# Antibody Fv design against a Lacticaseibacillus MmcQ/YjbR family protein

The target is an MmcQ/YjbR family DNA-binding protein from Lacticaseibacillus.

Target sequence: MTRDDFIQYCKDHYPAVVDRPFMKFPDYVALRHPDGKWFAVVMNVPAAKMGLLGDGELDIVDLKCDPELNSILQAQPNFRPGYHMNKAHWLTALLPAFKSAEELGELIDGSYEATR

Starting Fv, numbered sequentially along each chain: VH: DVQLQESGPSLVKPSQTLSLTCSVTGDSEKVKSASWIRKFPGNRLEYMGYVLYHGTAYYNPSLKSRISITRDTSKNQYYLDLNSVTTEDTATYYCANGGGTYWGQGTLVTVSA VL: DIVLTQSPATLSVTPGNSVSLSCRASQSILMFLHWYQQKSHESPRLLIKYAIVRESGIPSRFSGSGSGTDFTLSINSVETEDFGMYFCQQSHMKRRTFGGGTKLEIK

Predicted complex (target, then binder):
């Protein structure tokens, strides 16, 4: 799945605002509640930053995650500790590893609820 | 502490709409989403659907044409409507929070002529 | 749709012995599998969430393992209060389904 697929899913299923709040990283996207709290941060990053071989880049998303579930999922191959975020409360998903945003649906729901 | 309580009719005629209410009392801020689950005779559980705090609902595909799950945030209530019932809809109906931590006691609904 | 197959349908055990209950998913559900206990005339009780996380207040003799498609609930040293129905439930893809259940009964 691409970053655009993820962003569109969130716009279709949540009251969500698309924002670009990072002056140093103009391509990063924050998905936020209408009241301003962020529930997802979407980035395109070098594969090496995710511990992958090769010279390419990949789309990732950071989601807020309950610490118990976060520690479990960080041990799974398609997840990483939250990139540029508090790693006890945020989780990175490698978007190319998922066919659709629905595969992350439970995690998106959790992040949206936790950032309310 | 949180309490969930199902209420509604115990007997419904075939082809009618079954309407149930889930009332949340106590520390209601801990219930941000609600689910409806039913138990058939023979101990089979069916997840009917759930509604998130912002009002979006997700339904079991087998029920999608005749189910509606809604909420009223001002009353701390969640609602199940099941249209066009048959005797096969006879079951004990439960409401629960989305995480399954808190459950109502269940209410038996019989569909009979 | 995601189908959960529980086996065995019935499991007879002498108290004090250990058992394992199986739940198999028709496709990968990652870690989004949950275990419930339901005793006669009671509401379901959450035991294990996310395949391996024991819910608060659940005795340590209950444990969960697995990921992807194959999941196990283990009960070490079964007690008489443990007899009843056990259900797995998945929440992957915002599609929530129950398995058919395993009846745990006294041998």
């Amino acid at each position: 799945m691409t970053r655009d697929d993820f962003i569109q899913y969130c716009k279709d299923h949540y009251p969500a605002v698309v924002d670009r709040p990072f002056m140093k990283f103009p391509d990063y996207v924050a998905l936020r509640h209408p009241d301003g709290k962020w529930f997802a941060v979407v980035m395109n990053v070098p594969a090496a930053k995710m511990g992958l071989l090769g010279d390419g880049e990949l789309d990732i998303v950071d989601l807020k995650c309950d610490p118990e579930l976060n520690s479990i999922l960080q041990a799974q191959p398609n997840f990483r500790p939250g990139y540029h975020m508090n790693k006890a409360h945020w989780l990175t998903a490698l978007l190319p590893a998922f066919k659709s945003a629905e595969e992350l649906g439970e995690l998106i729901d959790g992040s949206y609820e936790a950032t309310r | 502490d949180v309490q969930l309580q199902e209420s509604g009719p115990s007997l419904v005629k075939p082809s009618q709409t079954l309407s149930l209410t889930c009332s949340v009392t106590g520390d209601s801020e801990k219930v941000k989403s609600a689910s409806w689950i039913r138990k058939f005779p023979g101990n089979r559980l069916e997840y009917m659907g759930y509604v998130l705090y912002h009002g979006t609902a997700y339904y079991n595909p087998s029920l999608k044409s005749r189910i509606s799950i809604t909420r009223d945030t001002s009353k701390n209530q969640y609602y199940l409507d099941l249209n066009s019932v048959t005797t096969e809809d006879t079951a004990t109906y439960y409401c629960a929070n989305g995480g399954g931590t808190y459950w109502g006691q269940g209410t038996l609904v019989t569909v009979s002529a | 749709d995601i189908v959960l197959t529980q086996s065995p349908a019935t499991l007879s055990v002498t108290p004090g012995n250990s058992v394992s209950l199986s739940c198999r998913a028709s496709q990968s559900i990652l870690m989004f599998l949950h275990w419930y206990q339901q005793k006669s005339h009671e509401s379901p009780r959450l035991l294990i969430k996310y395949a391996i996380v024991r819910e608060s207040g659940i005795p340590s003799r209950f444990s969960g393992s697995g990921s992807g498609t194959d999941f196990t609930l283990s009960i070490n040293s079964v007690e008489t209060e443990d007899f009843g129905m056990y259900f797995c439930q998945q929440s992957h893809m915002k599609r929530r389904t129950f398995g058919g259940g395993t009846k745990l009964e006294i041998k």

Everything said here about structures and binding comes from computational prediction rather than measurement.

## CDR-H2, CDR-L2 and CDR-L3

The first step makes two edits: H to D at heavy-chain position 54 and Y to F at light-chain position 50. The histidine lies against target Y14, P15 and Y112, and the tyrosine against target L69. The pair is predicted to bind far worse, so the starting design remains the parent, the design on which further edits are made. No reliable pose emerges, and neither edit can be singled out.

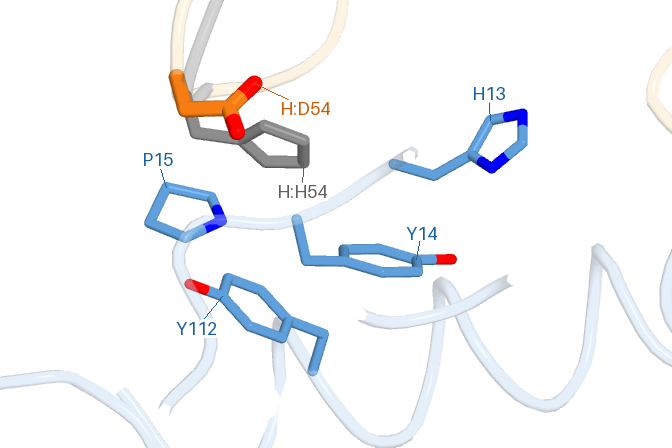
H to D at heavy-chain position 54, with the old side chain gray, the new one orange, and target H13, Y14, P15 and Y112 blue. Dashes in these pictures mark polar contacts in a single prediction; the text goes by what most predictions agree on, which may be fewer bonds.

Step 2 changes R to T at light-chain position 96, where the arginine forms a salt bridge with target E106. Predicted affinity decreases sharply. The complex again cannot be modelled with confidence, but threonine is short and neutral, so losing the charge pair is a plausible cause.

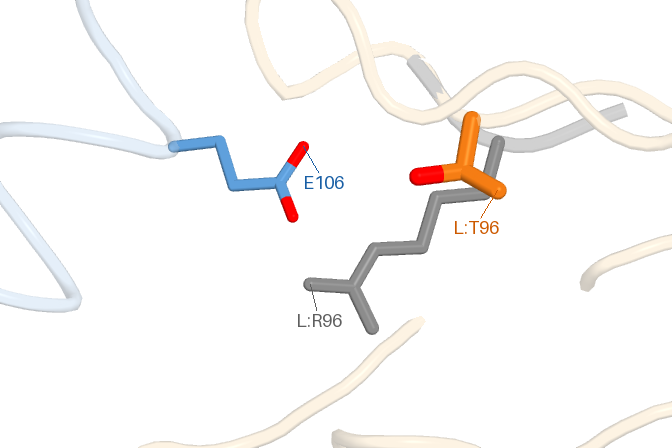
R to T at light-chain position 96, with target E106.

Step 3 changes V to I at light-chain position 53, which touches target E68. This design comes out ahead in the prediction and becomes the parent. Isoleucine keeps that contact and also reaches target L69 and I72, so its extra carbon probably covers more of the nonpolar helix surface. Nearby, light-chain Y50 now packs against target E106 and hydrogen bonds to it, while light-chain M31 loses target I72.

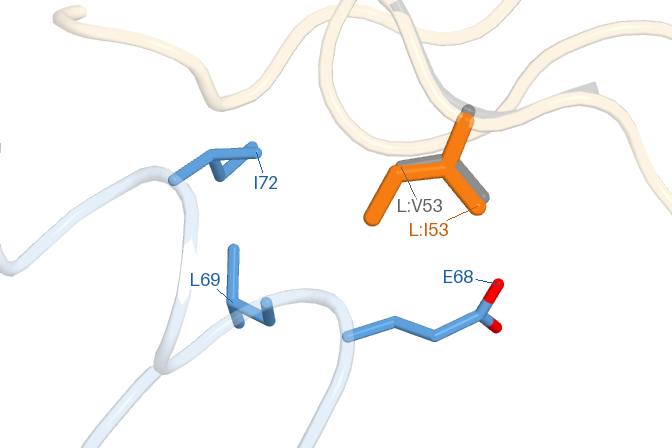
V to I at light-chain position 53, with target E68, L69 and I72.

## CDR-L1 and the heavy-chain loops

Step 4 edits the light chain twice: M to Y at position 31, which touches target L73, and F to I at position 32, which covers target E106 and L107. The calculation disfavors the pair. The new tyrosine hydrogen bonds to target Q76, but the isoleucine misses L107, and light-chain Y50 loses its hold on E106. One new hydrogen bond apparently does not repay these losses.

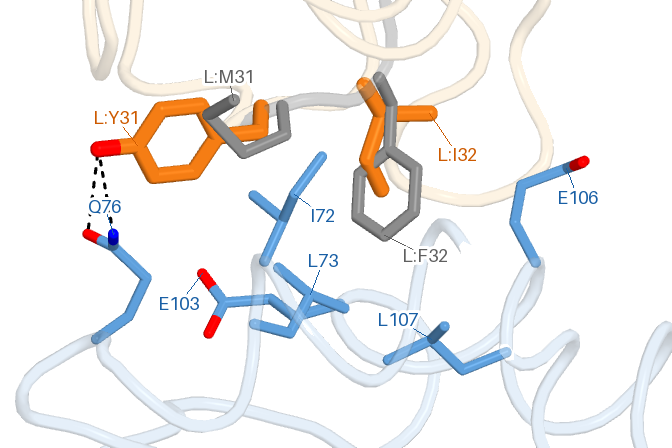
M to Y at light-chain position 31 and F to I at position 32, with target L73, Q76, E106 and L107.

Step 5 makes two heavy-chain edits, H to F at position 54 and G to N at position 98. In this parent the histidine hydrogen bonds to the backbone of target H13 and rests on Y14, P15 and Y112, while the glycine has no persistent target contact. Predicted affinity increases, and both edits are carried forward. Phenylalanine gives up the hydrogen bond but keeps the packing, and the asparagine makes no lasting contact. A nonpolar ring plausibly suits a patch of tyrosine and proline rings, although an indirect effect of the asparagine cannot be excluded.

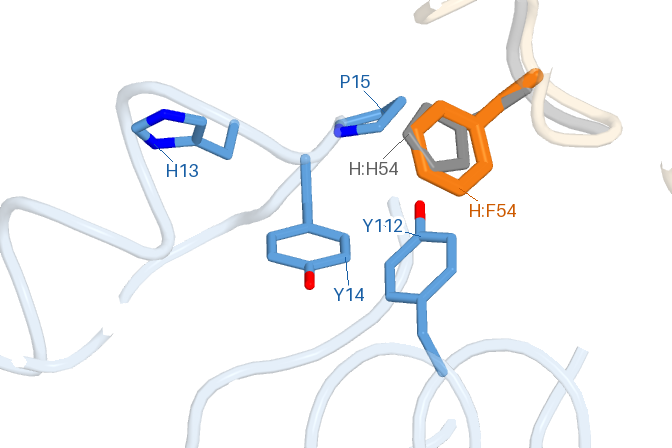
H to F at heavy-chain position 54, with target H13, Y14, P15 and Y112.

Step 6 changes F to L at heavy-chain position 54, on that same patch. The result is predicted to bind worse. Leucine keeps target P15 and Y112 but loses Y14, and heavy-chain Y58 parts from target H13. The smaller side chain seems unable to span the patch.

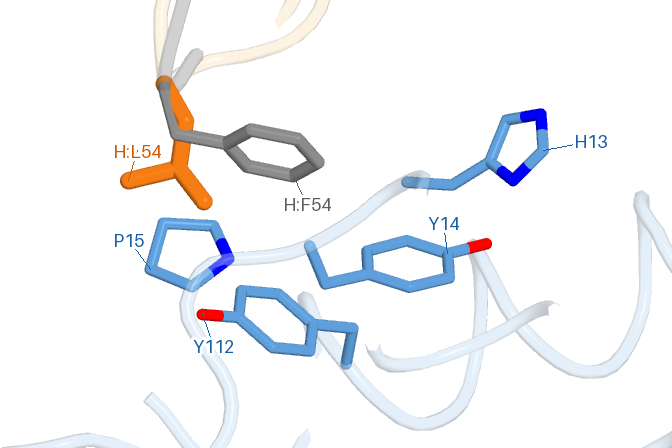
F to L at heavy-chain position 54, with target H13, Y14, P15 and Y112.

Step 7 combines Y to S at heavy-chain position 58, which touches target H13, with F to G at light-chain position 32, over target E106 and L107. It comes out far behind in the prediction. Neither new residue stays in contact with the target, and light-chain Y50 loses its hydrogen bond to E106. Removing two rings probably leaves gaps, though their separate costs are unknown.

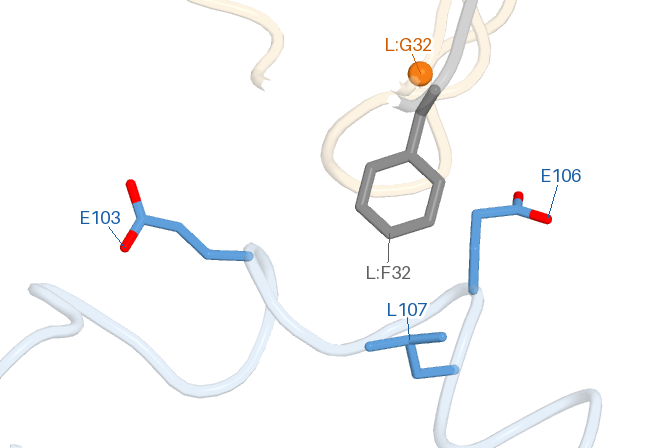
F to G at light-chain position 32, with target E103, E106 and L107.

Step 8 changes F to I at heavy-chain position 54, where the ring meets target Y14, P15 and Y112. Predicted affinity decreases. Isoleucine touches the same residues, so reach alone cannot explain the preference for phenylalanine. As with leucine, heavy-chain Y58 loses target H13. A flat ring may fit more closely and position the loop better than either branched side chain.

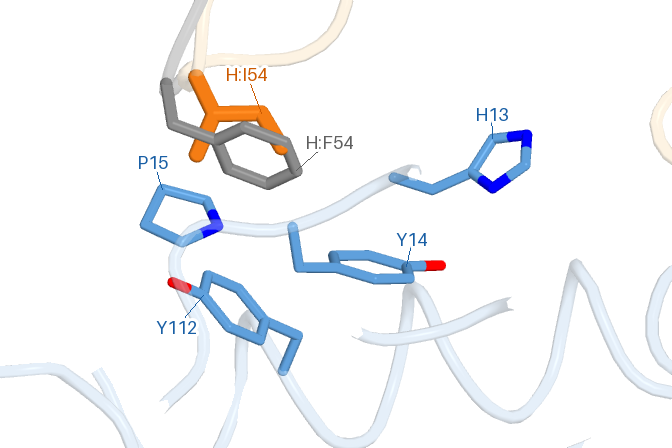
F to I at heavy-chain position 54, with target H13, Y14, P15 and Y112.

## Around the target helix bearing E106

Step 9 changes Y to L at light-chain position 50. The tyrosine lies against target L69 and E106 and hydrogen bonds to the latter. The calculation strongly disfavors this edit. Leucine makes no stable target contact, and other contacts shift in both chains. The tyrosine probably matters because its ring and hydroxyl let it engage two helical segments at once.

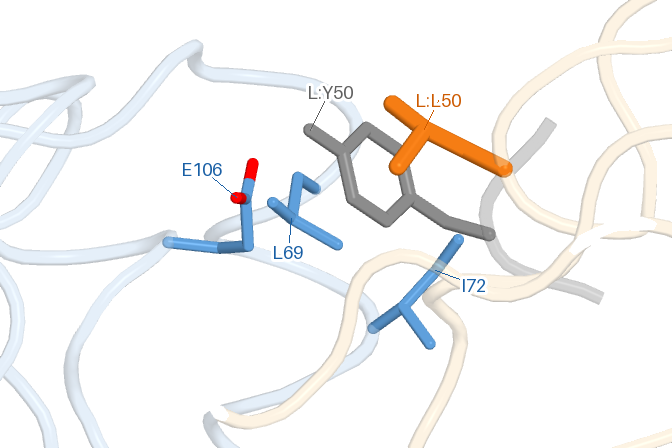
Y to L at light-chain position 50, with target L69, I72 and E106.

Step 10 changes S to Y at light-chain position 91, which only grazes target E106, and H to Y at light-chain position 92, which rests on target E103. The design is predicted to bind worse. The tyrosines pack against E106 and E103 respectively, and the second adds a hydrogen bond to E103. However, light-chain Y50 loses its bond to E106, perhaps because the added bulk disturbs the fit.

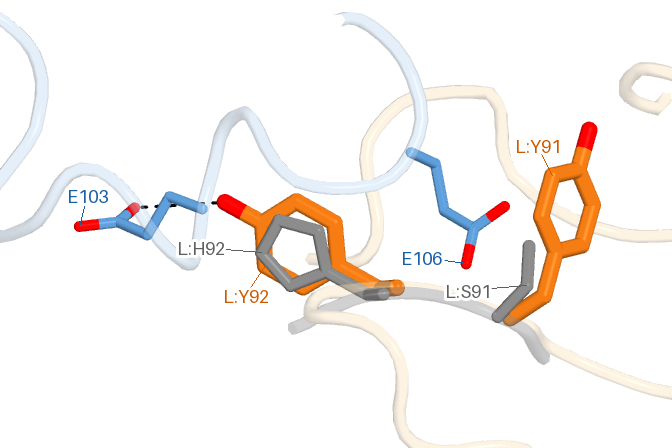
S to Y at light-chain position 91 and H to Y at position 92, with target E103 and E106.

Step 11 pairs Y to Q at heavy-chain position 53, which touches target Y112, E113 and R116, with R to N at light-chain position 96, the salt-bridge partner of target E106. It comes out behind in the prediction. Glutamine merely brushes R116, and asparagine has no steady partner on the target. Lost packing and lost charge pairing may both contribute. The contacts do not explain why the drop is milder than in step 2, which has a different parent.

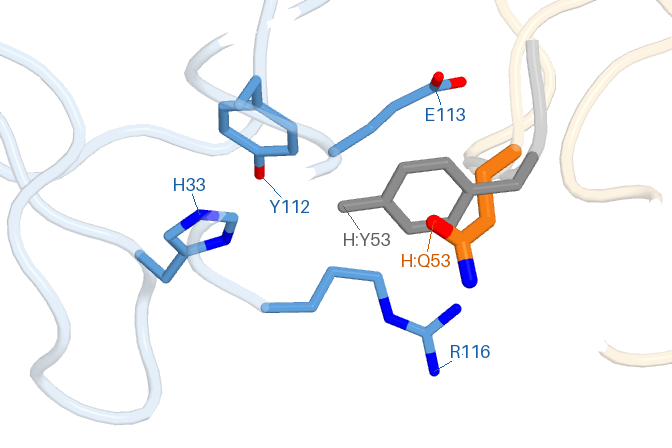
Y to Q at heavy-chain position 53, with target H33, Y112, E113 and R116.

Step 12 changes only F to K at light-chain position 32, over target E106 and L107. Predicted affinity decreases greatly. Lysine hydrogen bonds to the backbone of target E103, but loses the ring's packing and forms no salt bridge. Despite the surrounding glutamates, this spot appears to need nonpolar bulk more than positive charge.

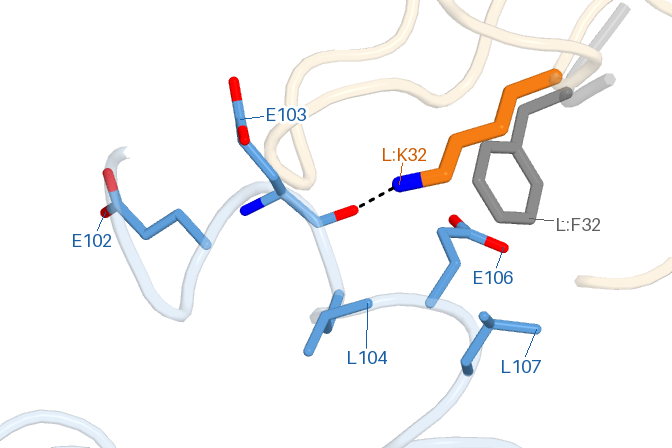
F to K at light-chain position 32, with target E102, E103, E106 and L107.

Step 13 changes Y to N at heavy-chain position 58, beside target H13, and F to L at light-chain position 32, beside target E106 and L107. The pair is disfavored by the calculation. Asparagine loses H13, leucine trades L107 for target L69, and light-chain Y50 loses its bond to E106. Gains elsewhere, including a hydrogen bond from heavy-chain Y50 to target D109, seem insufficient to replace the rings.

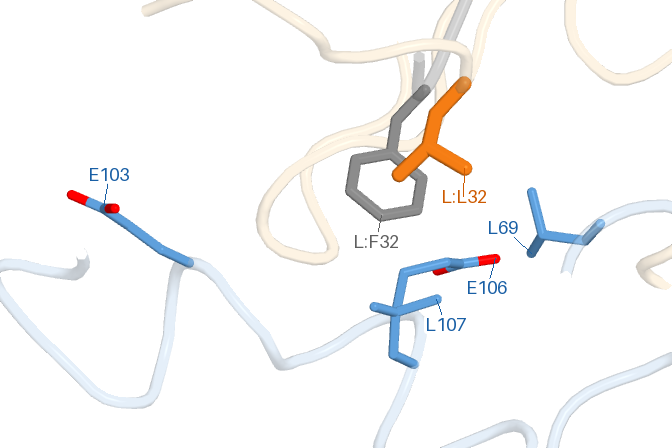
F to L at light-chain position 32, with target L69, E103, E106 and L107.

## The flanks: CDR-H2 and the target helix bearing I72

Step 14 makes two heavy-chain edits: Y to L at position 53, against target Y112, E113 and R116, and F to E at position 54, against target Y14, P15 and Y112. The design is predicted to bind much worse. Leucine retains only R116, and glutamate loses Y14. Placing a charge against these rings is probably costly, which would also fit step 1, though neither acidic residue is tested alone.

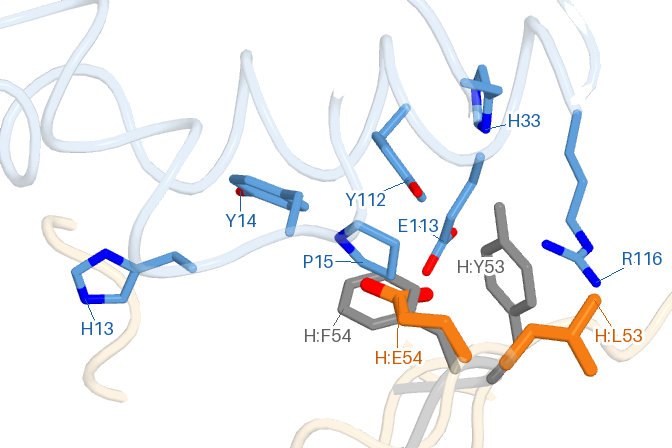
Y to L at heavy-chain position 53 and F to E at position 54, with target Y14, P15, Y112, E113 and R116.

Step 15 changes Y to F at heavy-chain position 50, in marginal contact with target D109, and I to F at light-chain position 53, which in this parent touches target E68 and I72. Predicted affinity decreases. Both positions keep their partners, but light-chain M31 shifts from target L73 and Q76 to I72, and light-chain Y50 loses its bond to target E106. The cost may therefore be indirect.

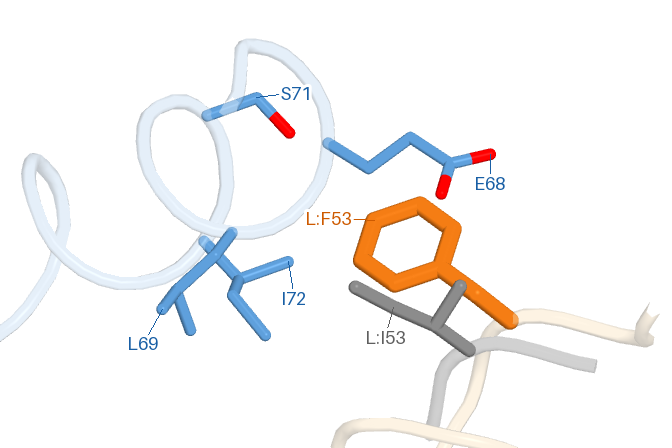
I to F at light-chain position 53, with target E68, L69, S71 and I72.

Step 16 changes L to F at heavy-chain position 52, which touches target D109, and M to L at light-chain position 31, which touches target L73 and Q76. The calculation favors the pair, and both edits are kept. Phenylalanine spans target D109 and E113, while heavy-chain Y53 gives up E113. Leucine sits against target I72 and Q76. Light-chain K94 adds packing against target D109, and a close approach of like charges between heavy-chain K32 and target R116 disappears. Better fit and less repulsion may both help, but neither edit can be credited alone.

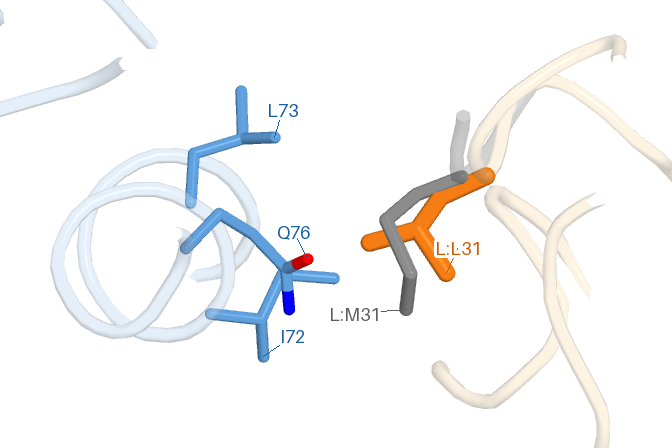
M to L at light-chain position 31, with target I72, L73 and Q76.

## The whole interface

The design from step 16 is the best overall. It is predicted to bind far better than the start, with a confidently modelled interface, and carries the new residues F52, F54 and N98 in the heavy chain and L31 and I53 in the light chain.

Final Fv: VH: DVQLQESGPSLVKPSQTLSLTCSVTGDSEKVKSASWIRKFPGNRLEYMGYVFYFGTAYYNPSLKSRISITRDTSKNQYYLDLNSVTTEDTATYYCANNGGTYWGQGTLVTVSA VL: DIVLTQSPATLSVTPGNSVSLSCRASQSILLFLHWYQQKSHESPRLLIKYAIIRESGIPSRFSGSGSGTDFTLSINSVETEDFGMYFCQQSHMKRRTFGGGTKLEIK

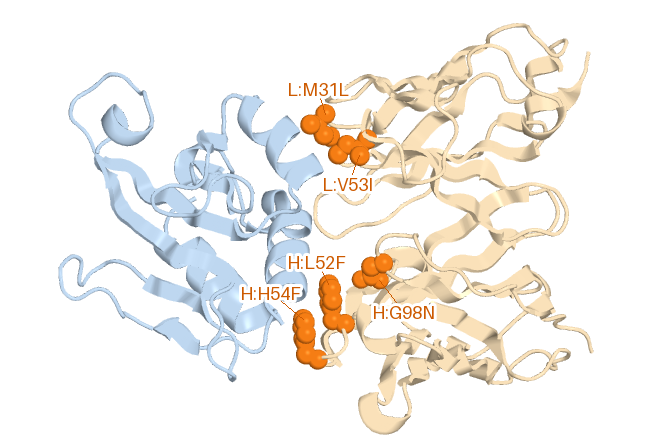
The final complex, with the target pale blue, the binder pale orange, and side chains that differ from the start as orange spheres.

Around target E106, the predictions favor three light-chain residues, each supported by a single-edit step: phenylalanine at position 32 for packing, tyrosine at 50 for packing and a hydrogen bond, and arginine at 96 for a salt bridge. Light-chain K94 pairs with target D109 and hydrogen bonds to target Y9 and Y14, though no step tests it.

On the flanks, they favor a nonpolar aromatic ring at heavy-chain position 54, against target Y14, P15 and Y112, and isoleucine at light-chain position 53, against target E68, L69 and I72. Paired edits give less certain support to aromatic residues at heavy-chain positions 52, 53 and 58 and leucine at light-chain position 31.

The predictions argue against replacing the tyrosine and phenylalanine contacts with smaller or charged side chains, and against placing tyrosines at both light-chain positions 91 and 92. They favor added packing that leaves the network around target E106 intact, since many disfavored designs lose its hydrogen bond from light-chain Y50.